Binder design against a bacterial anti-sigma factor antagonist

The site on this bacterial anti-sigma factor antagonist posed a mixed chemical problem. Its largely helical surface set nonpolar side chains among serines and threonines, lysines and glutamates, and covering such polar groups is costly unless they find partners to replace water.

Target sequence: MSTQPKRRGLEVEDHGEITVVNFIDKKILDEQSIQKIGEDLFSLVDELGRKKILINFSNVEYLSSAALGKFITLNKKVNASGGKLVMCNINDDIFEVFEITKLNKLFNILKDEQTGLQAF

Starting minibinder, 94 residues: QEDDEELRRLLRRILELFKKNEEFREEGGKDYDDVIDLLEEVANDEEIDADALAQVYLKLFIVEDEAEGVEEGEEIRELADKFLEILKRFRRRQ

Computed backbone of the complex, before any changes:
């Protein structure tokens, strides 16, 4: 079994072929944290070849524009690899941001983890 | 009205930053061409088109990520935060 680097900003779990990503920090705001989270997310596709990724936002209260940018790039990478990206548990304040930027039309957003897992 | 003018100033500054460093064009290719065209259209239109603004927001991060490490990218990311806050205020007035 290969060693996984510590993902202090996220936790990664496997549900069969689906990779579930959870965030440890409630606020994804500072530049260093955002870069680290981006690198860890991109490695799921680029290094680990994961095709089915569910991102669970249940613990996330705040996102900056730079954090949104990382999810946009991740979506592009996942789609280019033939995979599927799904998001769930986005709170109302964050969902408002998705609506005004039209990211709600780009991403596959579902209510909760159970529904998200069924979308694959 | 005042949010519209502030937004246009931000979009024109972002456009200026993208044009200032040719690495954005060289690394971004078609995505760069698309964002420049869209920025010019939106910054100069008489009415703010929310769908066009969303496309600007999406494409600027794609180009910025493609030209990773370009100095102007940091200012573009900061202006994108201001962009988003203005859009939040604009939407809440609707």
């Amino acid at each position: 079994m290969s060693t996984q680097p510590k993902r202090r900003g996220l936790e990664v779990e496997d549900h069969g072929e689906i990779t579930v990503v959870n965030f440890i920090d409630k606020k994804i705001l500072d530049e260093q944290s955002i870069q680290k989270i981006g690198e860890d997310l991109f490695s799921l596709v680029d290094e680990l070849g994961r095709k089915k990724i569910l991102i669970n936002f249940s613990n996330v209260e705040y996102l900056s524009s730079a954090a949104l940018g990382k999810f946009i790039t991740l979506n592009k990478k996942v789609n280019a690899s033939g995979g599927k990206l799904v998001m769930c548990n986005i709170n109302d304040d964050i969902f408002e941001v998705f609506e005004i930027t039209k990211l709600n039309k780009l991403f596959n957003i579902l209510k909760d983890e159970q529904t998200g897992l069924q979308a694959f | 009205q005042e949010d519209d003018e502030e937004l246009r100033r931000l979009l024109r500054r972002i456009l200026e930053l993208f044009k200032k460093n040719e690495e954005f064009r060289e690394e971004g290719g078609k995505d760069y061409d698309d964002v420049i065209d869209l920025l010019e259209e939106v910054a100069n239109d008489e009415e703010i088109d929310a769908d066009a603004l969303a496309q600007v927001y999406l494409k600027l991060f794609i180009v910025e990520d493609e030209a990773e490490g370009v100095e102007e990218g940091e200012e573009i990311r900061e202006l994108a935060d201001k962009f988003l806050e203005i859009l939040k205020r604009f939407r809440r007035r609707q």

All structures and binding outcomes here were computed, and none was measured. Each mutant was made from the baseline, the best design up to that point, and every substitution was in the binder.

1. The substitution p.Phe61Leu replaced a helix 4 ring that lay against target Ser65 and Gly69. The predicted binding outlook was strongly positive, and the mutant became the baseline. Leu61 kept the contact with target Ser65 and reached Ile72, although binder Tyr57 lost touch with target Leu68. A branched aliphatic side chain probably fitted this surface better than a flat ring.

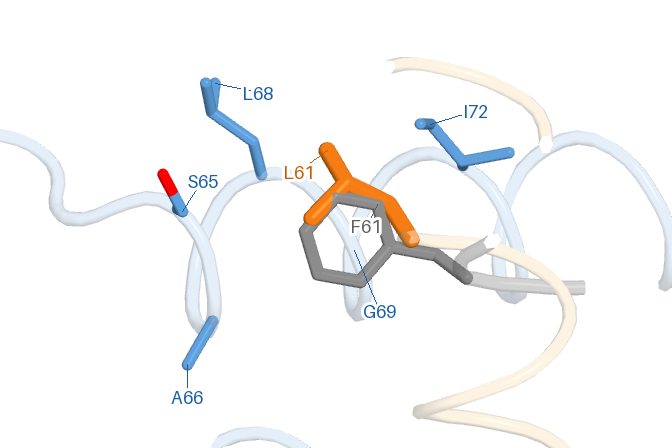
The p.Phe61Leu site, with the old side chain gray, the new one orange, and target Ser65, Leu68, Gly69 and Ile72 blue. Dashes in these pictures mark polar contacts in a single prediction; the discussion ignores those that don't recur across predictions.

2. This mutant combined p.Glu68Leu, p.Gly73Tyr and p.Lys88Val. Loop residue Glu68 had touched target Gln35 and formed a salt bridge with Lys70; in helix 5, Gly73 had no regular partner and Lys88 rested on target Ile100. Applied to the baseline, the set was predicted to disfavor binding strongly and was dropped. Binder Leu68 and Tyr73 only grazed the target, while Val88 still met target Ile100. The lost salt bridge may have contributed, but no substitution was isolated.

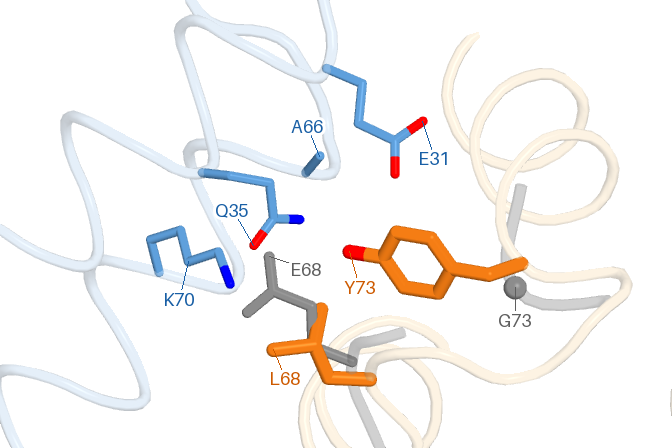
The substitutions p.Glu68Leu and p.Gly73Tyr with target Glu31, Gln35, Ala66 and Lys70.

3. Here p.Asp65Glu accompanied p.Gly73Tyr. Asp65, in helix 4, had a salt bridge to target Lys70 and a hydrogen bond to Thr73; binder Gly73 had no partner. Taken together, the pair appeared to disfavor modelled binding and was discarded. Glu65 kept the bridge and met target Gly69 but lost the hydrogen bond, and Tyr73 made only glancing contact. Binder Ile62 and Glu68 also lost packing, so several small losses may have added up.

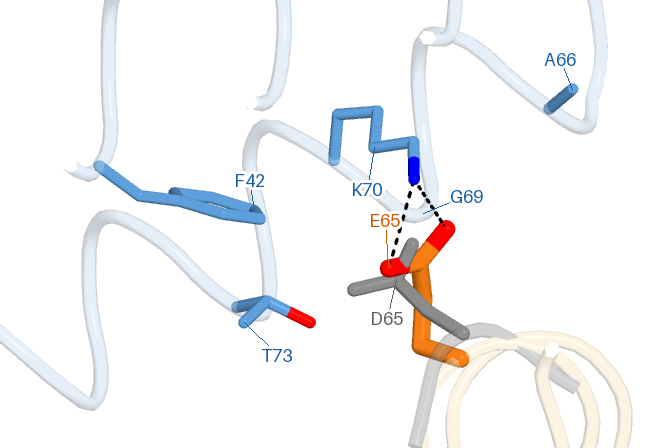
The substitution p.Asp65Glu beside target Gly69, Lys70 and Thr73.

4. The substitutions p.Asp31Ser and p.Arg92Gln changed a helix 3 aspartate that brushed target Lys76 and a helix 5 arginine paired with target Glu96. The computed binding outlook was negative, so the baseline stood. Neither new residue held a contact, and binder Glu68 left target Gln35. Loss of the arginine's salt bridge was a plausible cause, though it was not tested alone.

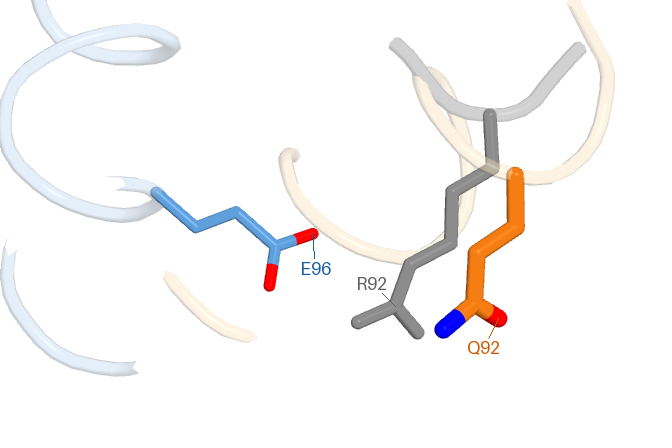
The substitution p.Arg92Gln with target Glu96.

5. This mutant carried p.Glu64Met, p.Asp65Glu, p.Glu68Leu and p.Arg91His. Glu64 in helix 4 had no lasting contact, Asp65 and Glu68 both paired with target Lys70, and Arg91 in helix 5 hydrogen-bonded to the backbone of target Ile100, near Lys102. Applied to the baseline, the set favored predicted binding and was adopted. Met64 met target Ser65, Glu65 kept the salt bridge, Leu68 lay on target Gln35, and His91 on target Glu96 and Ile100. New packing and less repulsion from target Lys102 may have outweighed the losses, which included binder Glu66's bridge to target Lys76.

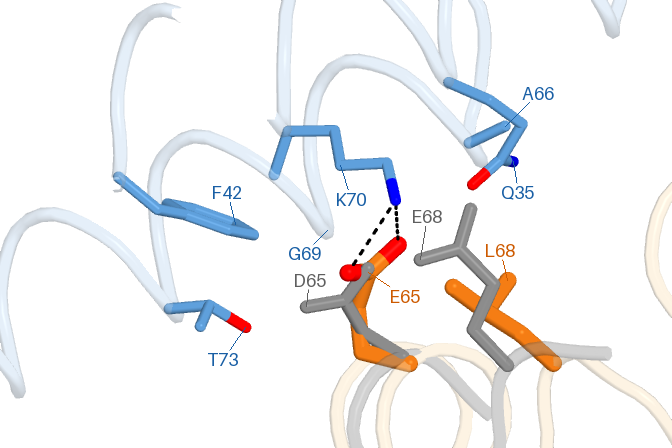
The substitutions p.Asp65Glu and p.Glu68Leu with target Gln35, Gly69, Lys70 and Thr73.

6. The substitution p.Glu71Ser altered a loop residue with no persistent target contact. Taken on its own, it appeared binding-neutral in the prediction and was not kept. Serine found no partner either, suggesting that this position lay outside the interface.

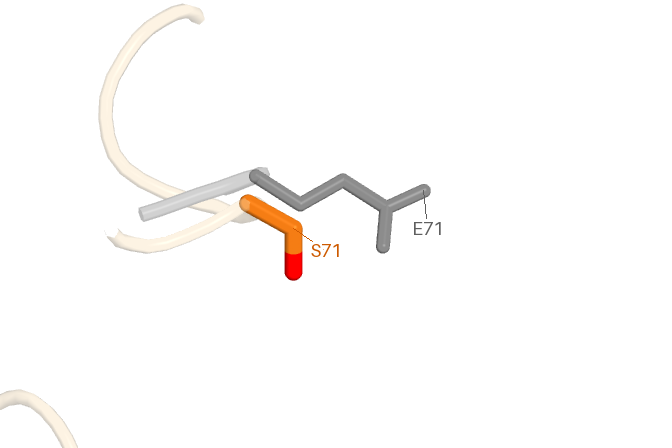
The substitution p.Glu71Ser, with no target residue near enough to draw.

7. In helix 5, p.Leu87Met and p.Lys88Val replaced two residues resting on target Ile100. The predicted binding outlook was positive, and both entered the baseline. Each kept that contact, and Met87 also reached target Thr101. The pair probably made a better nonpolar cover for the isoleucine, although their contributions could not be separated.

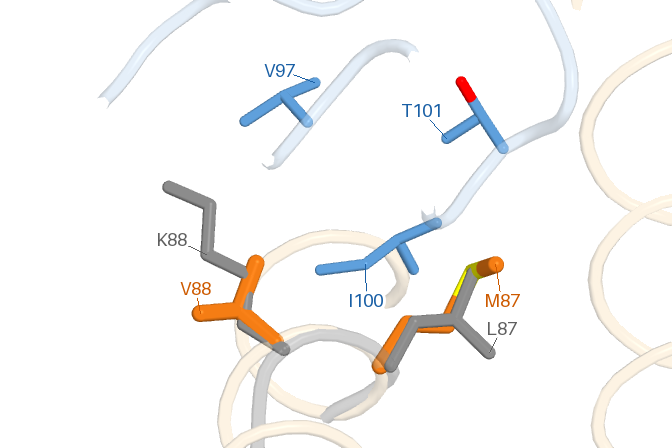
The substitutions p.Leu87Met and p.Lys88Val with target Val97, Ile100 and Thr101.

8. In helix 4, p.Tyr57Leu came with p.Glu66Leu. Tyr57 had hydrogen-bonded to target Ser65 and lain against target Leu68 and Thr101, whereas Glu66 only skimmed target Lys76. Applied to the baseline, the pair strongly disfavored computed binding and was rejected. Leu57 retained only target Thr101, Leu66 had no partner, and the backbones of binder Ala80 and Asp81 lost their hydrogen bonds to target Ser65. The tyrosine may have helped seat both helices around that serine.

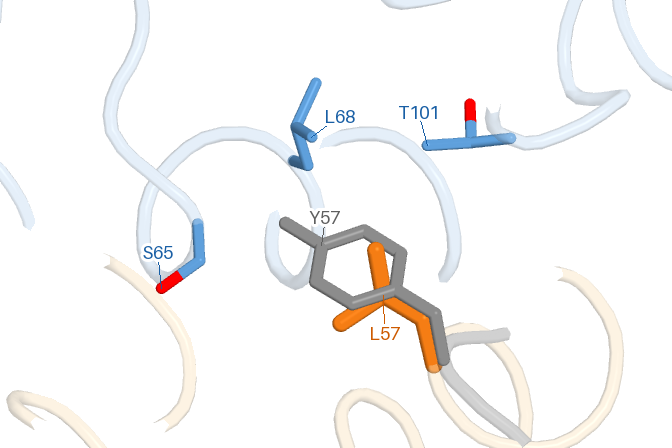
The substitution p.Tyr57Leu with target Ser65, Leu68 and Thr101.

9. The substitution p.Gly73Tyr was made singly, at a glycine that held no target contact. Taken on its own, it appeared neutral for modelled binding, and the baseline was unchanged. The ring brushed target Gln35 and Ala66, and binder Arg77 gained contact with that alanine. Such marginal contacts probably buried too little surface to matter.

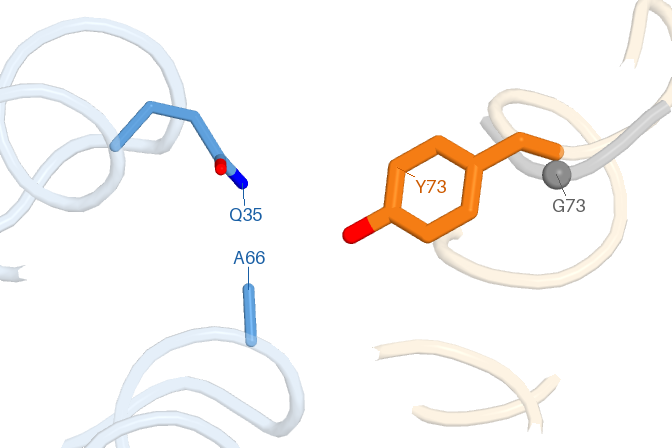
The substitution p.Gly73Tyr near target Gln35 and Ala66.

10. This mutant joined p.Leu58Tyr, p.Glu66Lys and p.Gly73Tyr. Leu58 in helix 4 had rested on target Ile72, Glu66 had grazed target Lys76, and Gly73 had no partner. The predicted binding outlook was positive, and all three were carried forward. Tyr58 spanned target Ile72 and Leu103, and binder Ala54 gained contact with target Lys102; Lys66 had no partner and Tyr73 stayed marginal. Wider nonpolar coverage by Tyr58 was a plausible but unisolated explanation. The baseline now held every substitution from mutant 2, suggesting that their effect depended on the surrounding sequence.

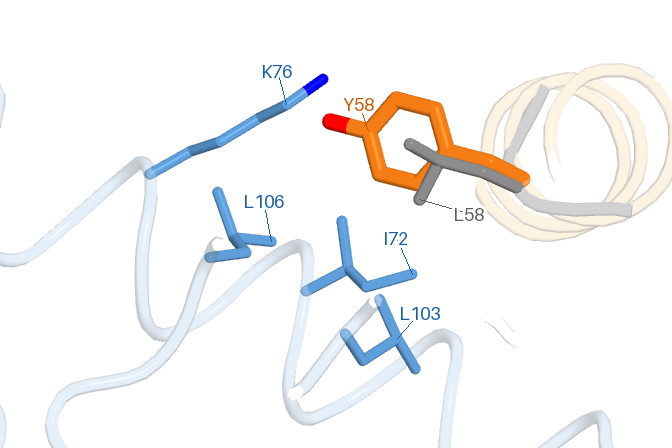
The substitution p.Leu58Tyr with target Ile72, Lys76, Leu103 and Leu106.

11. Here p.Lys30Asp, p.Glu72Asp, p.Arg77Ala and p.His91Arg came together. The first two positions had no stable contacts; Arg77 in helix 5 paired with target Glu31 and touched Ala66, while His91 lay on target Glu96 and Ile100. Applied to the baseline, the set was computed to be binding-neutral and was not retained. Ala77 gave up the salt bridge, Arg91 formed one with target Glu99, and neither aspartate engaged. The gain and loss may have cancelled, or both may have been minor.

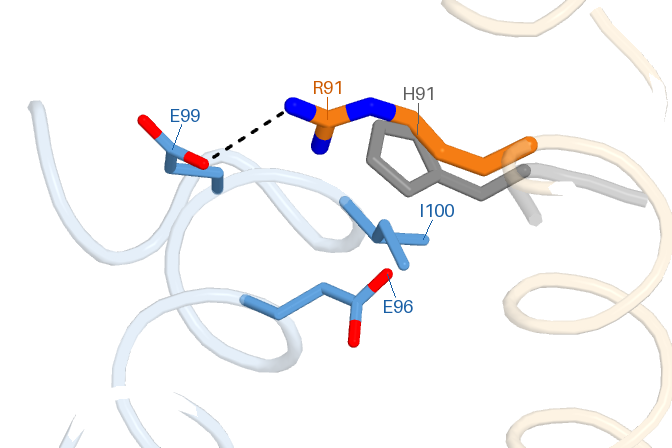
The substitution p.His91Arg with target Glu96, Glu99 and Ile100.

12. The substitutions p.Tyr57Gln and p.Arg92Tyr replaced the tyrosine contacting target Ser65, Leu68 and Thr101 and the arginine paired with target Glu96. Taken as a pair, they appeared to disfavor predicted binding and were dropped. Gln57 scarcely reached the tyrosine's partners, and Tyr92 made a hydrogen bond in place of the salt bridge. Binder Tyr58 lost target Leu103, and Asp81 lost its backbone bond to target Ser65. Either substitution could have been responsible, as both positions had figured in earlier setbacks.

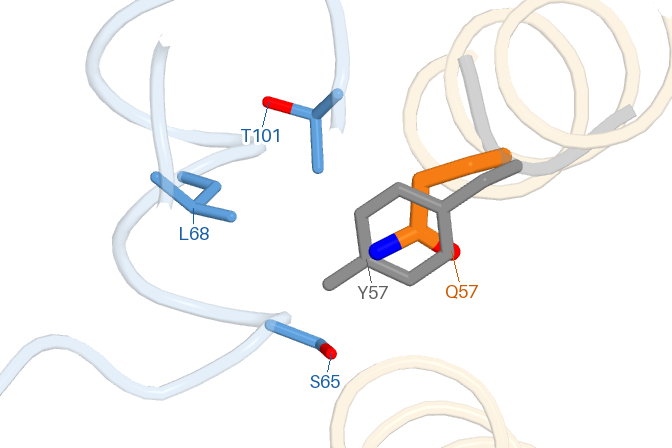
The substitution p.Tyr57Gln beside target Ser65, Leu68 and Thr101.

13. This mutant combined p.Glu65His, p.Arg77Ile and p.Ala80Glu. Glu65 and Arg77 had formed salt bridges with target Lys70 and Glu31, respectively, and the Ala80 backbone had bonded to target Ser65. The modelled binding outlook was strongly negative, and the baseline stood. His65 hydrogen-bonded to target Thr73, but both bridges disappeared, as did the backbone bonds from binder positions 80 and 81. Glu80 lay against target Ser65, where its bulk and charge may have prevented a close backbone approach.

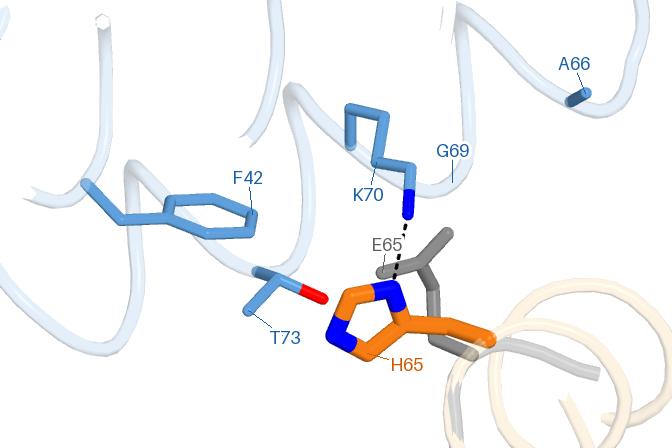
The substitution p.Glu65His with target Phe42, Lys70 and Thr73.

14. Here p.Ile62Lys accompanied p.Ala80Pro and p.Asp81Ile. Ile62 in helix 4 had lightly touched target Ile72 and Lys76, while Ala80 and Asp81 hydrogen-bonded to target Ser65. Applied to the baseline, the set was predicted to disfavor binding strongly and was discarded. No reliable bound arrangement emerged, so new contacts could not be assigned. Proline could have distorted helix 5, and isoleucine could not supply the aspartate's side-chain hydrogen bonds.

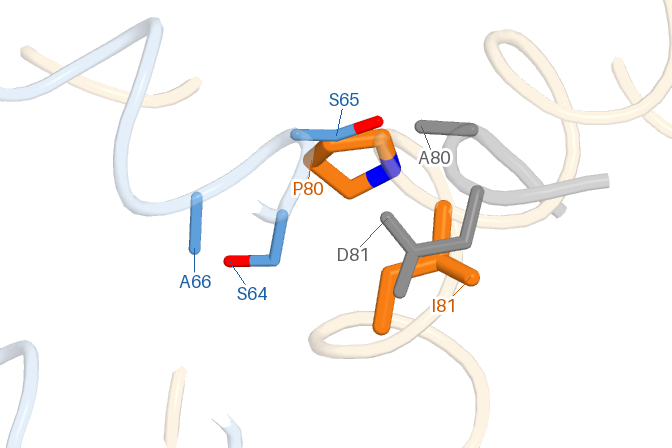
The substitutions p.Asp81Ile and p.Ala80Pro, laid onto the earlier design's pose, with target Ser64, Ser65 and Ala66.

15. Helix 5 received p.Glu75Arg, p.Arg77Ala and p.Ile86Leu. Of the old residues, only Arg77 had engaged the target, at Glu31 and Ala66. Taken as a group, they appeared neutral for computed binding and were not kept. Arg75 and Leu86 had no partners, Ala77 hardly reached target Glu31, and small contacts shifted elsewhere. As in mutant 11, the Arg77 salt bridge seemed dispensable.

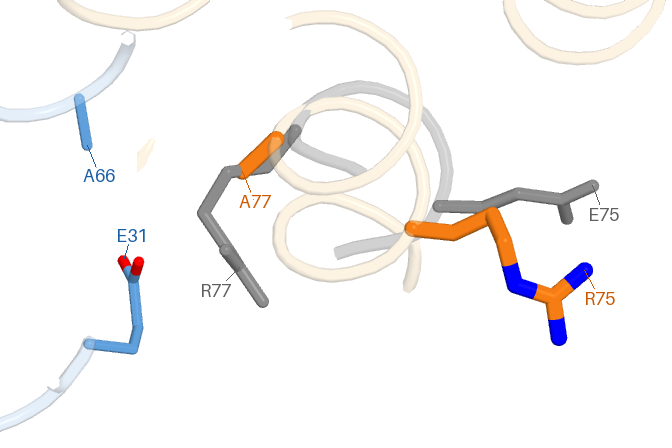
The substitutions p.Arg77Ala and p.Glu75Arg with target Glu31 and Ala66.

16. Also in helix 5, p.Glu74Arg was paired with p.Ile86Leu. Glu74 had sat near the like charge of target Glu31, and Ile86 had no partner. The predicted binding outlook was neutral, leaving the baseline in place. Neither new residue engaged the target, and binder His91 lost contact with target Glu96. The repulsion that was removed had probably been weak.

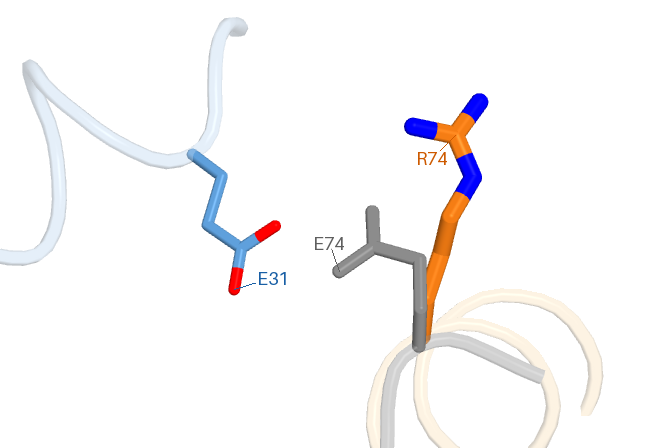
The substitution p.Glu74Arg with target Glu31.

17. In helix 4, p.Ala54Trp came with p.Leu61Ser. Ala54 had lain against target Thr101 and Lys102, and Leu61 against target Ser65, Leu68 and Ile72. Taken together, they appeared to disfavor modelled binding strongly and were rejected. The binder could not be placed with confidence. Tryptophan may have crowded a tight space, serine may have left nonpolar surface uncovered, or both.

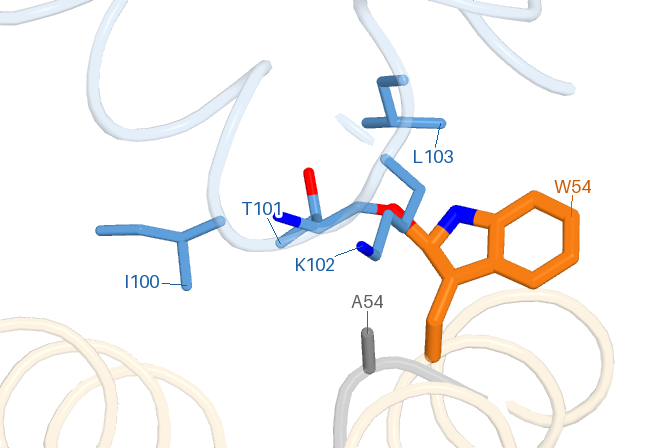
The substitution p.Ala54Trp with target Ile100, Thr101, Lys102 and Leu103.

The best design was mutant 10, which had a confidently modelled interface and was predicted to be far better than the start. It carried p.Leu58Tyr, p.Phe61Leu, p.Glu64Met, p.Asp65Glu, p.Glu66Lys, p.Glu68Leu, p.Gly73Tyr, p.Leu87Met, p.Lys88Val and p.Arg91His.

Final sequence: QEDDEELRRLLRRILELFKKNEEFREEGGKDYDDVIDLLEEVANDEEIDADALAQVYYKLLIVMEKALGVEEYEEIRELADKFLEIMVRFHRRQ

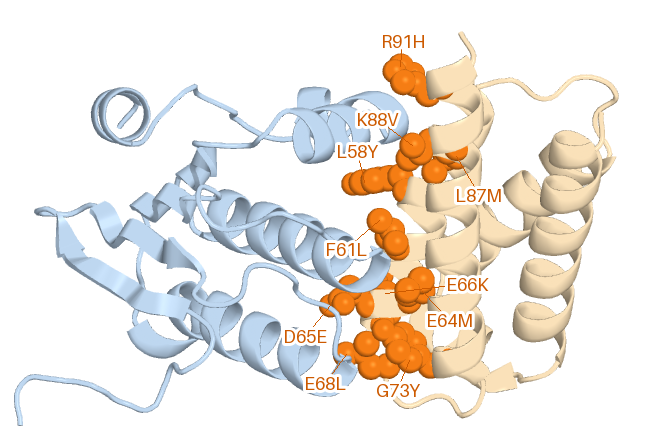
The whole final complex, with the target pale blue, the binder pale orange, and side chains that differ from the start as orange spheres.

The predictions favored nonpolar packing around a hydrogen-bonded target Ser65. On binder helix 4, that meant leucine at 61, the only gain traced to a single substitution, and tyrosine at 57, offering both a ring and a hydroxyl. On helix 5, it meant a small residue at 80 and aspartate at 81 to meet the serine. Combined substitutions supported tyrosine at 58 over target Ile72 and Leu103, and methionine and valine at 87 and 88 over target Ile100. The favored designs also kept an acid at 65 facing target Lys70 and arginine at 92 facing target Glu96, whereas binder positions 71, 74, 75, 77 and 86 tolerated the changes tried. With the caution that each came from a combined mutant, the predictions argued against bulk at binder positions 54 or 80, proline at 80, a small polar residue at 61, and removal of Tyr57, Asp81 or Arg92.